# Designing a minibinder along the edge of a KaiB domain

A phenylalanine sits one residue from the end of the target chain, closing a β-strand otherwise rich in charged side chains. The target is a KaiB domain-containing protein from Pseudobdellovibrionaceae, and the binder is a 94-residue miniprotein. All structures and outcomes here were computed, and none was tested at the bench.

Target sequence: MANAEKDLKVLGKLNRESSKLKAQTIVLELFVSGITPKSIRAIEVLKDICETYFANRYELKVVDIYREPQMAKQNEVFAVPTLIRRQPGPRKILIGDMTDTAPVFKALGIKREVFK

Starting binder: SEPPNPELVVMVTPGKKTSQKSLKRLLEFLLKKLKEEGLIKEVDIRIGKGRTVLVTIRSNGVSFKRLRKIIRRFLKKNVKDEVEIIFIDPDEDN

In silico complex, binder last:
Amino acid sequence: MANAEKDLKVLGKLNRESSKLKAQTIVLELFVSGITPKSIRAIEVLKDICETYFANRYELKVVDIYREPQMAKQNEVFAVPTLIRRQPGPRKILIGDMTDTAPVFKALGIKREVFK
Amino acid sequence: SEPPNPELVVMVTPGKKTSQKSLKRLLEFLLKKLKEEGLIKEVDIRIGKGRTVLVTIRSNGVSFKRLRKIIRRFLKKNVKDEVEIIFIDPDEDN
């Protein structure tokens, strides 16, 4: 059976297509009130999630509402922490404790299923 | 603007009785069939972190909900071991 030759042709085509897939980046903004131990923990949790599920395919910007109040105003952020997923559309907003990961997973579209 | 097509990402981790190579070959079979049938346009399948097989799919008009159902059903019927599936679906509520 010539599966190796067939697989090489398929892999060649898939690799060409995968270079296009690398252009799709999840774009996140996390709004916080100052860089406090709590804010740092939230950033670390989000970064760990992104590295696990979106490695090399995410951008996370942290916005301190005290340093950039116009960003908070423009995005109608009236509570912190607030996570905004800008890409992929549609825009998703999550307000609350980022260390509670179930709502974060939902906002990021992460669905886990286990079969036994 | 001109955004790229959204993609469905699937991370599949088999139980200890199933090799990730065996799982990868099963997923390659399914996804090759779906591509030949015109249901998906682009697919990338690679060995991921740990024992995970990582699949990235761009649909050809089929909803991600339907693709998730096809993949779930196929794995449940063809893998006789515990399987963890993580879908990263930008459309989430479908």

That phenylalanine is the target's Phe115. In the starting model, the binder's fourth strand ran antiparallel to the target's last one. Binder Val83, Ile85, Phe87 and Asp89 made backbone hydrogen bonds to target Phe115, Glu113, Lys111 and Gly109, respectively. Binder Ile86 and Ile88 rested on target Tyr53 and Phe54, while binder Arg72 and Glu84 formed salt bridges with target Glu113 and Arg112.

In each round, a script mutated the running best, and the variant was compared with it.

## 1. D91Y

D91Y was predicted to improve binding. Asp91, in the binder's C-terminal loop, had no lasting contact with the target. Tyrosine hydrogen-bonded to target Gln24 and lay against both that residue and target Pro88, while binder Glu42 picked up a contact with target Leu21. A ring tipped with a hydroxyl plausibly suited this mix of polar and nonpolar neighbors better than a short carboxylate. The variant became the running best.

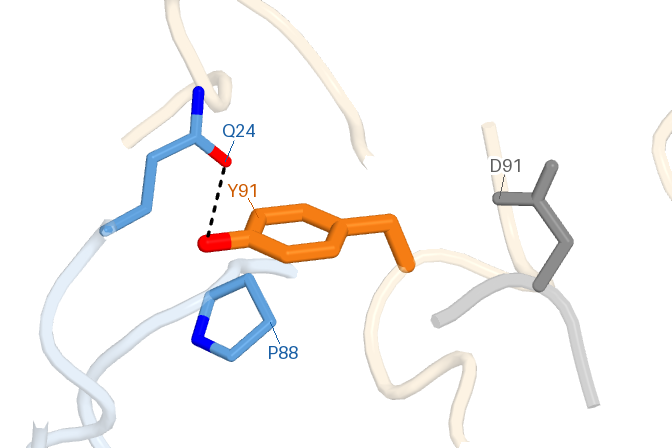
D91Y near target Gln24 and Pro88, with the earlier binder overlaid on the new pose, the old side chain in gray, the new one in orange and target residues in blue. These views use one predicted model apiece and draw its polar contacts as dashes; some don't hold up in repeat predictions, and the text doesn't count them.

## 2. T56V

T56V was predicted to be neutral. Thr56, on the binder's third strand, leaned on target Leu21, and valine did the same. The two side chains have nearly the same shape, and trading a hydroxyl for a methyl apparently added little to this contact. The running best kept its threonine.

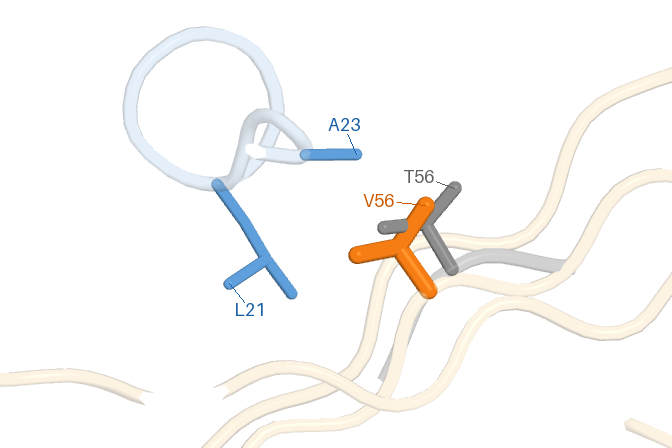
T56V beside target Leu21 and Ala23.

## 3. L31A

Computed binding held level with L31A. The position lies in the binder's first helix, and neither leucine nor alanine engaged the target. Shortening a leucine can loosen a protein's core, but no such cost showed in this comparison. The mutation was not kept.

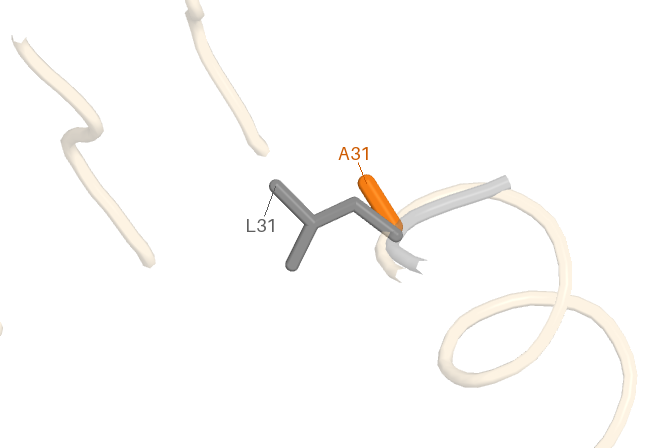
L31A, with no target residue near enough to draw.

## 4. S1V/R68S/F87G

S1V/R68S/F87G was computed to be strongly unfavorable, and the model could no longer place the binder reliably. Ser1, at the binder's tip, had made no steady contact. Arg68, in its second helix, had pressed against target Lys111 despite their like charges. Phe87 had paired with that lysine's backbone and laid its ring on target Glu113.

Glycine is a poor strand former and offers no side chain for packing, which makes F87G the natural suspect, though it was not tested alone. The variant was dropped.

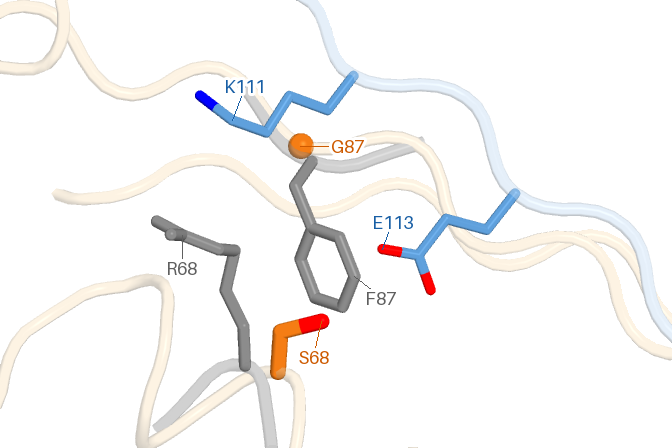
F87G and R68S near target Lys111 and Glu113, with the variant overlaid on the earlier pose.

## 5. L75Q/I88V

With L75Q/I88V, computed binding went down sharply, leaving no dependable model of the complex. Leu75, in the binder's second helix, had only grazed target Phe115. Ile88, on the pairing strand, had nestled against target Tyr53, Phe54 and Ile110.

Valine may have underfilled that hydrophobic patch, or polar glutamine may have unsettled the helix's packing. This round could not separate the two, and neither mutation was kept.

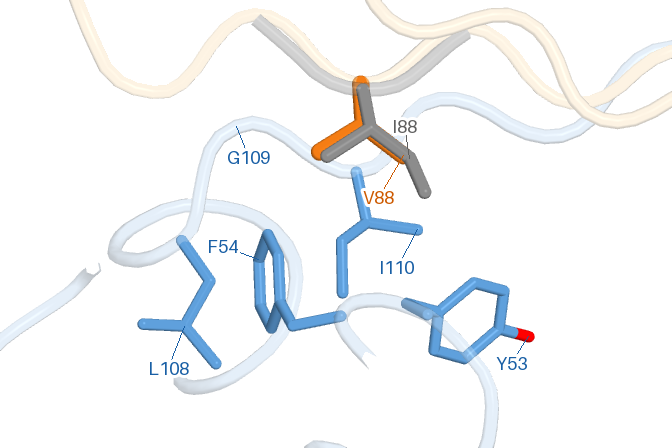
I88V among target Tyr53, Phe54, Leu108, Gly109 and Ile110.

## 6. I47K

I47K was predicted to be beneficial. Neither isoleucine nor lysine at this position on the binder's second strand held a contact with the target, so the contacts do not explain the gain. Lys47 joined Tyr91 in the running best.

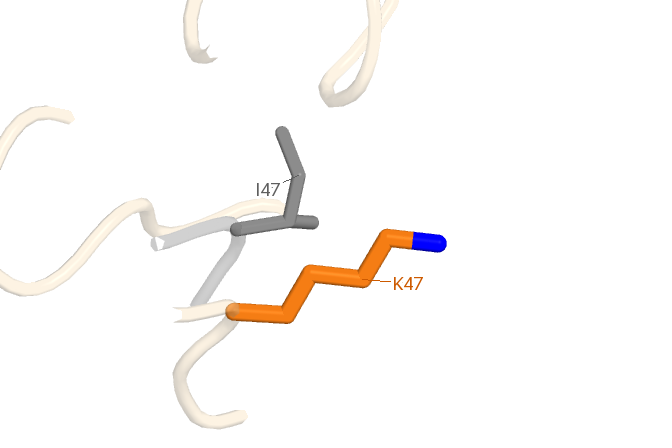
I47K, with no target residue within drawing range.

## 7. E92S

E92S was predicted to be neutral. Glu92, in the binder's tail, had begun in a salt bridge with the target's Lys92, but by now it merely brushed target Lys111. Serine made no steady contact at all. The acid was apparently contributing little, and the running best was unchanged.

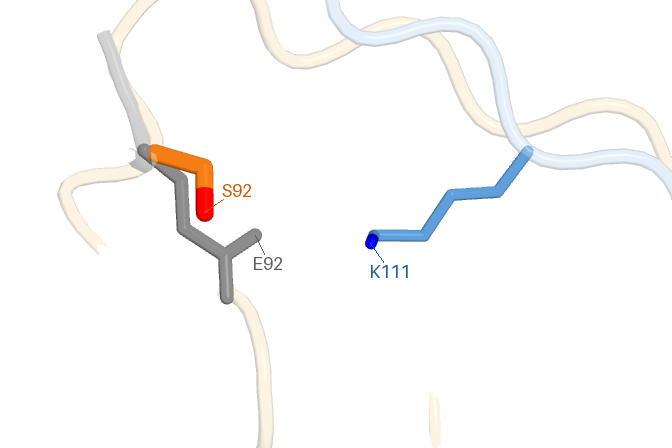
E92S near target Lys111.

## 8. F87Y/E92L

F87Y/E92L was computed to be favorable. Binder Tyr87 preserved the backbone hydrogen bond to target Lys111 and the packing on Glu113, and now also leaned on the lysine. Binder Leu92 settled against target Gly109 and Lys111, where glutamate had hardly reached. Lysine carries its charge on a long hydrocarbon stem, which can make a good surface for a ring or a leucine.

Elsewhere, binder Thr56 reached target Ala23, and binder Glu7 traded a hydrogen bond to that alanine's backbone for packing on target Gln24. Binder Tyr91 shifted from target Pro88 to Pro90, and binder Ile88 lost touch with target Tyr53. Both mutations were carried forward, their separate shares unresolved.

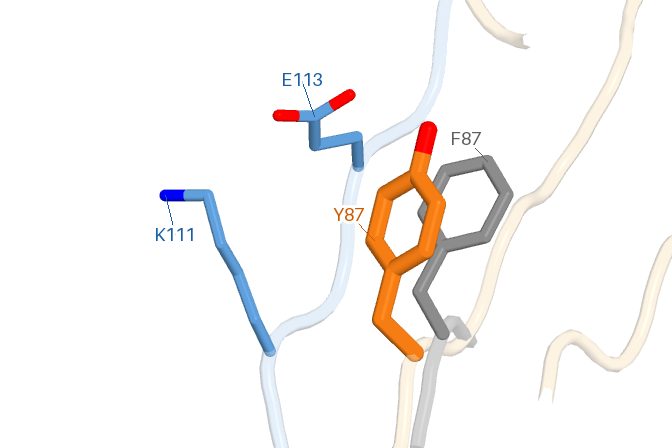
F87Y alongside target Lys111 and Glu113.

## 9. T56V/L92S

T56V/L92S was predicted to impair binding. Binder Val56 held on to target Leu21 but not Ala23. Binder Ser92 gave up leucine's packing on target Gly109 and Lys111 and only skimmed target Lys92, while binder Tyr91 slipped off target Pro90. Contacts regained by binder Glu7, Arg68 and Ile88 did not make up the difference.

Since T56V had been neutral in round 2, losing the leucine was the likelier cause. The running best stood.

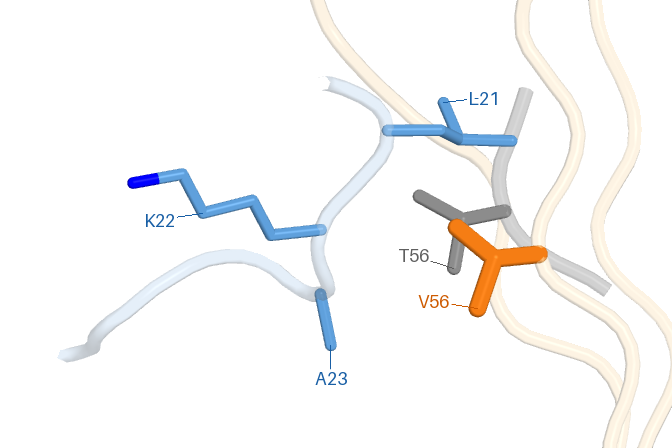
T56V near target Leu21, Lys22 and Ala23.

## 10. Y87F

Y87F left computed binding about where it was. Phenylalanine kept the backbone bond to target Lys111 and the contact with Glu113, but gave up tyrosine's packing on the lysine. Binder Ile88 regained target Tyr53, and binder Glu7 lost target Leu21.

This reversal suggested that the hydroxyl was dispensable and that Leu92 had supplied most of the gain in round 8. Tyr87 stayed in the running best.

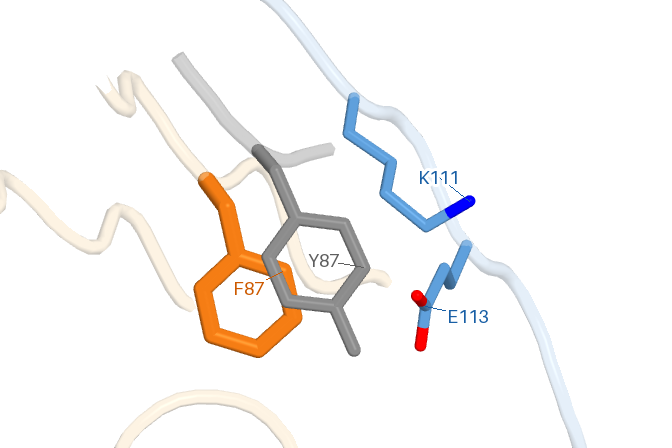
Y87F alongside target Lys111 and Glu113.

## 11. I88K

I88K was predicted to be severely deleterious, with no trustworthy binding pose. Binder Ile88 had been resting on target Phe54. Lysine would bring a charge into that hydrophobic patch, not far from target Arg57, and would replace a β-branched residue well suited to a strand. Whatever the balance of those costs, this single change was enough to undo the modelled complex, and it was discarded.

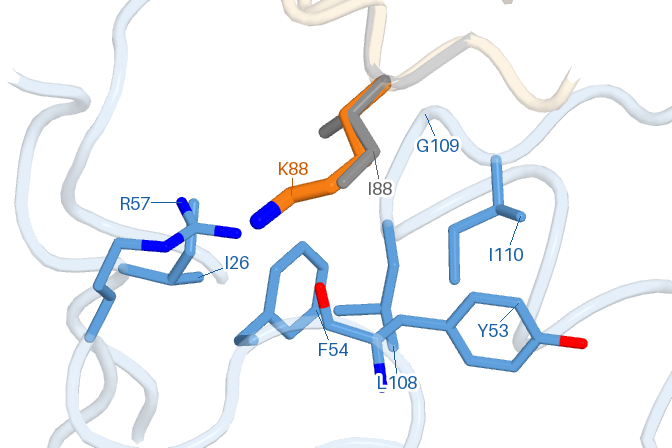
I88K overlaid on the earlier pose, amid target residues including Tyr53, Phe54, Arg57 and Ile110.

## 12. G48A/T56V/F64L

Computed binding went up with G48A/T56V/F64L. Binder Val56 touched target Leu21 and Ala23, just as threonine had. Position 48, on the binder's second strand, and position 64, in its second helix, stayed clear of the target before and after. Binder Tyr91 gained a contact with target Gly89, and binder Glu7 lost one with Leu21.

These small shifts do not clearly explain the gain. T56V had done nothing alone, so an effect of the other mutations on the binder's own fold is possible, but none can be credited individually. All three entered the running best.

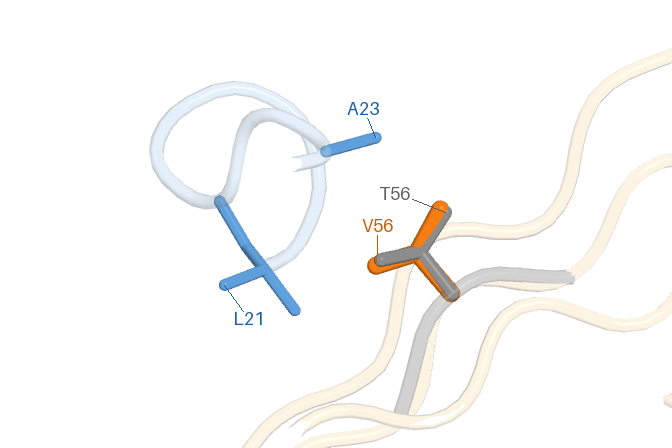
T56V beside target Leu21 and Ala23, with the earlier binder overlaid on the new pose.

## 13. D81A/E84A/I85Q

D81A/E84A/I85Q was predicted to impair binding heavily, and the binder's placement became uncertain. Binder Asp81 had only skirted target Phe115 and Lys116. Glu84 had formed a salt bridge with target Arg112 and lain against Val114, while Ile85 had paired with the backbone of target Glu113 and packed on Phe115.

Removing a charge pair and making a hydrophobic strand residue polar could each have hurt, and their effects were not separated. The variant was set aside.

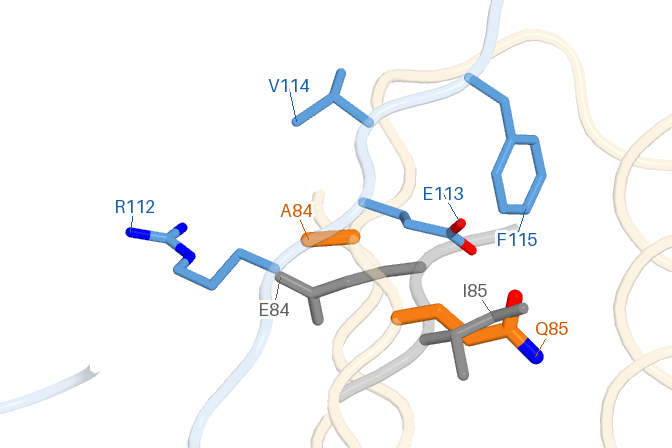
I85Q and E84A opposite target Arg112, Glu113, Val114 and Phe115.

## 14. P6A/S22K

P6A/S22K was predicted to be neutral. Position 6, in the binder's opening loop, and position 22, in its first helix, had no steady target contact in either design. Binder Tyr91 acquired a hydrogen bond to the backbone of target Gly89, with no evident benefit. Neither mutation was retained.

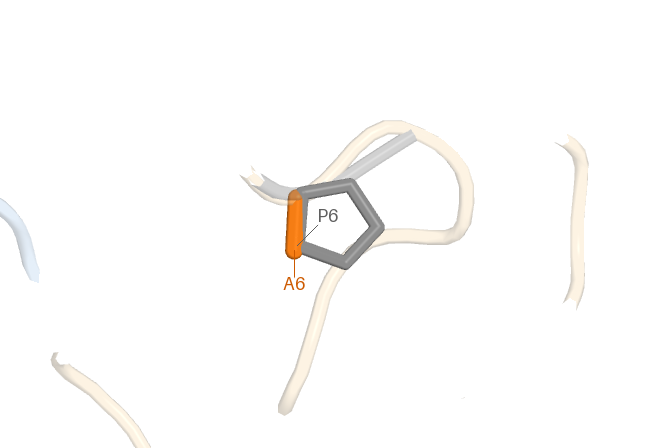
P6A, with no target residue close enough to show.

## 15. R68W/I88L

R68W/I88L was computed to be highly unfavorable, and no convincing pose emerged. Binder Arg68 had been only in glancing contact with target Lys111, whereas Ile88 had been seated on target Tyr53 and Phe54.

Leucine is as greasy as isoleucine but branches differently, so shape may matter here. Every variant that replaced Ile88 had fared badly, although only lysine was tried alone, and a bulky tryptophan at 68 could have done its own damage. The running best was retained.

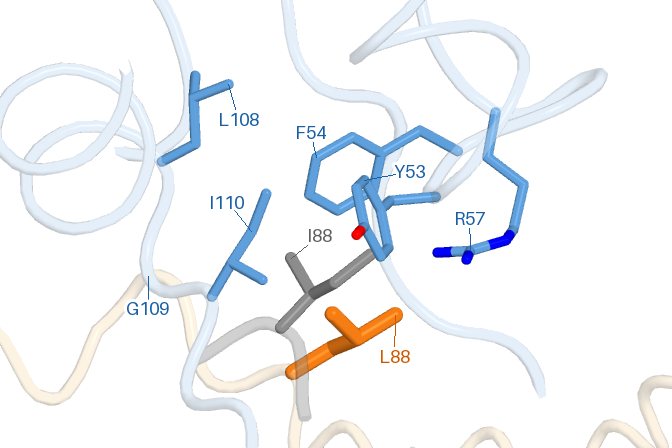
I88L among target residues including Tyr53, Phe54, Leu108 and Ile110.

## 16. L92S

L92S was predicted to be deleterious. Serine still touched target Lys111 but lost leucine's contact with Gly109, and renewed packing of binder Arg68 on the lysine did not compensate.

This isolated the mutation suspected in round 9. Serine had matched glutamate but fell short of leucine, suggesting that the position rewards nonpolar bulk. Leu92 stayed.

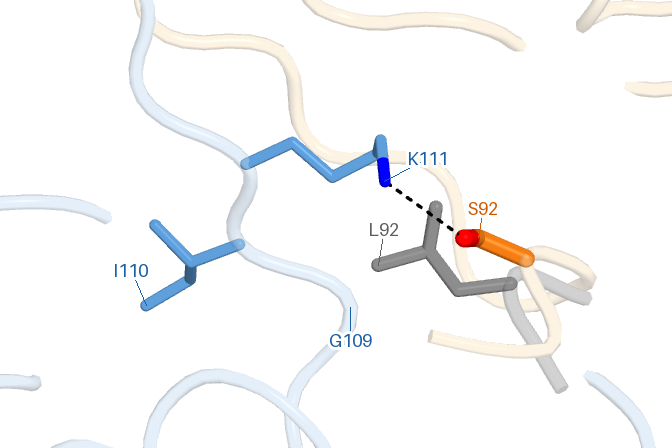
L92S next to target Gly109, Ile110 and Lys111.

## 17. V83F

V83F was predicted to be neutral. Like valine, phenylalanine at this end of the pairing strand bonded to the backbone of target Phe115 and packed against it. Binder Arg72 gained a contact with Phe115, while binder Glu82 lost one with target Val114. There seemed to be room for a ring but no reward for it, so Val83 remained.

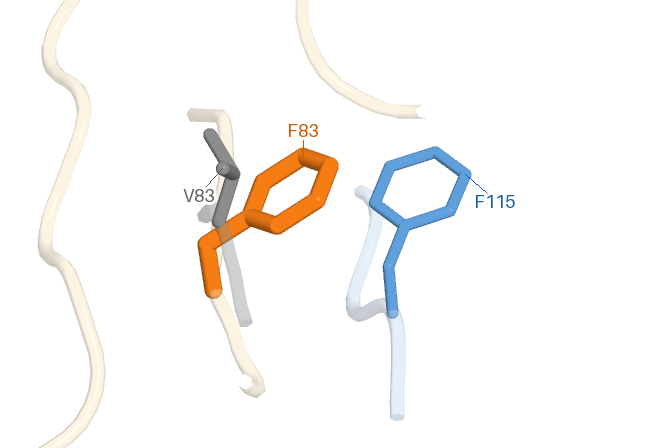
V83F against target Phe115.

## What the target wants from a binder

The best design overall came from round 12 and carried I47K/G48A/T56V/F64L/F87Y/D91Y/E92L. It was predicted to bind far better than the starting design, with a confidently modelled interface.

Final binder: SEPPNPELVVMVTPGKKTSQKSLKRLLEFLLKKLKEEGLIKEVDIRKAKGRTVLVVIRSNGVSLKRLRKIIRRFLKKNVKDEVEIIYIDPYLDN

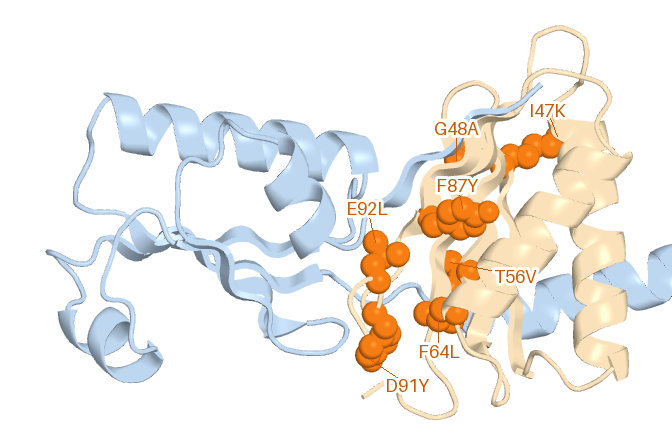
The final complex, with the target in pale blue, the binder in pale orange and side chains that differ from the start as orange spheres.

The predictions favored a binder whose residues 83 to 89 pair, backbone to backbone, with the target's stretch from Phe115 back to Gly109. Along that strand they favored hydrophobic residues at 83 and 85 against target Phe115, and an aromatic ring, phenylalanine or tyrosine, at 87 over target Glu113. Binder Ile86 and Ile88 covered the target's Tyr53 and Phe54 patch, and isoleucine at 88 looked especially worth preserving. Binder Glu84 and Arg72 supplied opposite charges for target Arg112 and Glu113, though neither was tested alone.

In the binder's tail, the predictions preferred tyrosine at 91, which ended up on target Gly89 and Pro90, and leucine at 92, against target Gly109 and Lys111. Threonine or valine served at binder position 56, facing target Leu21 and Ala23. Lys47 also helped, for reasons the contacts did not reveal.

The predictions argued against lysine at binder position 88 and against shrinking Leu92 to serine. Glycine at 87, valine or leucine at 88, and the loss of Glu84 and Ile85 also warrant caution, although each appeared only alongside other mutations.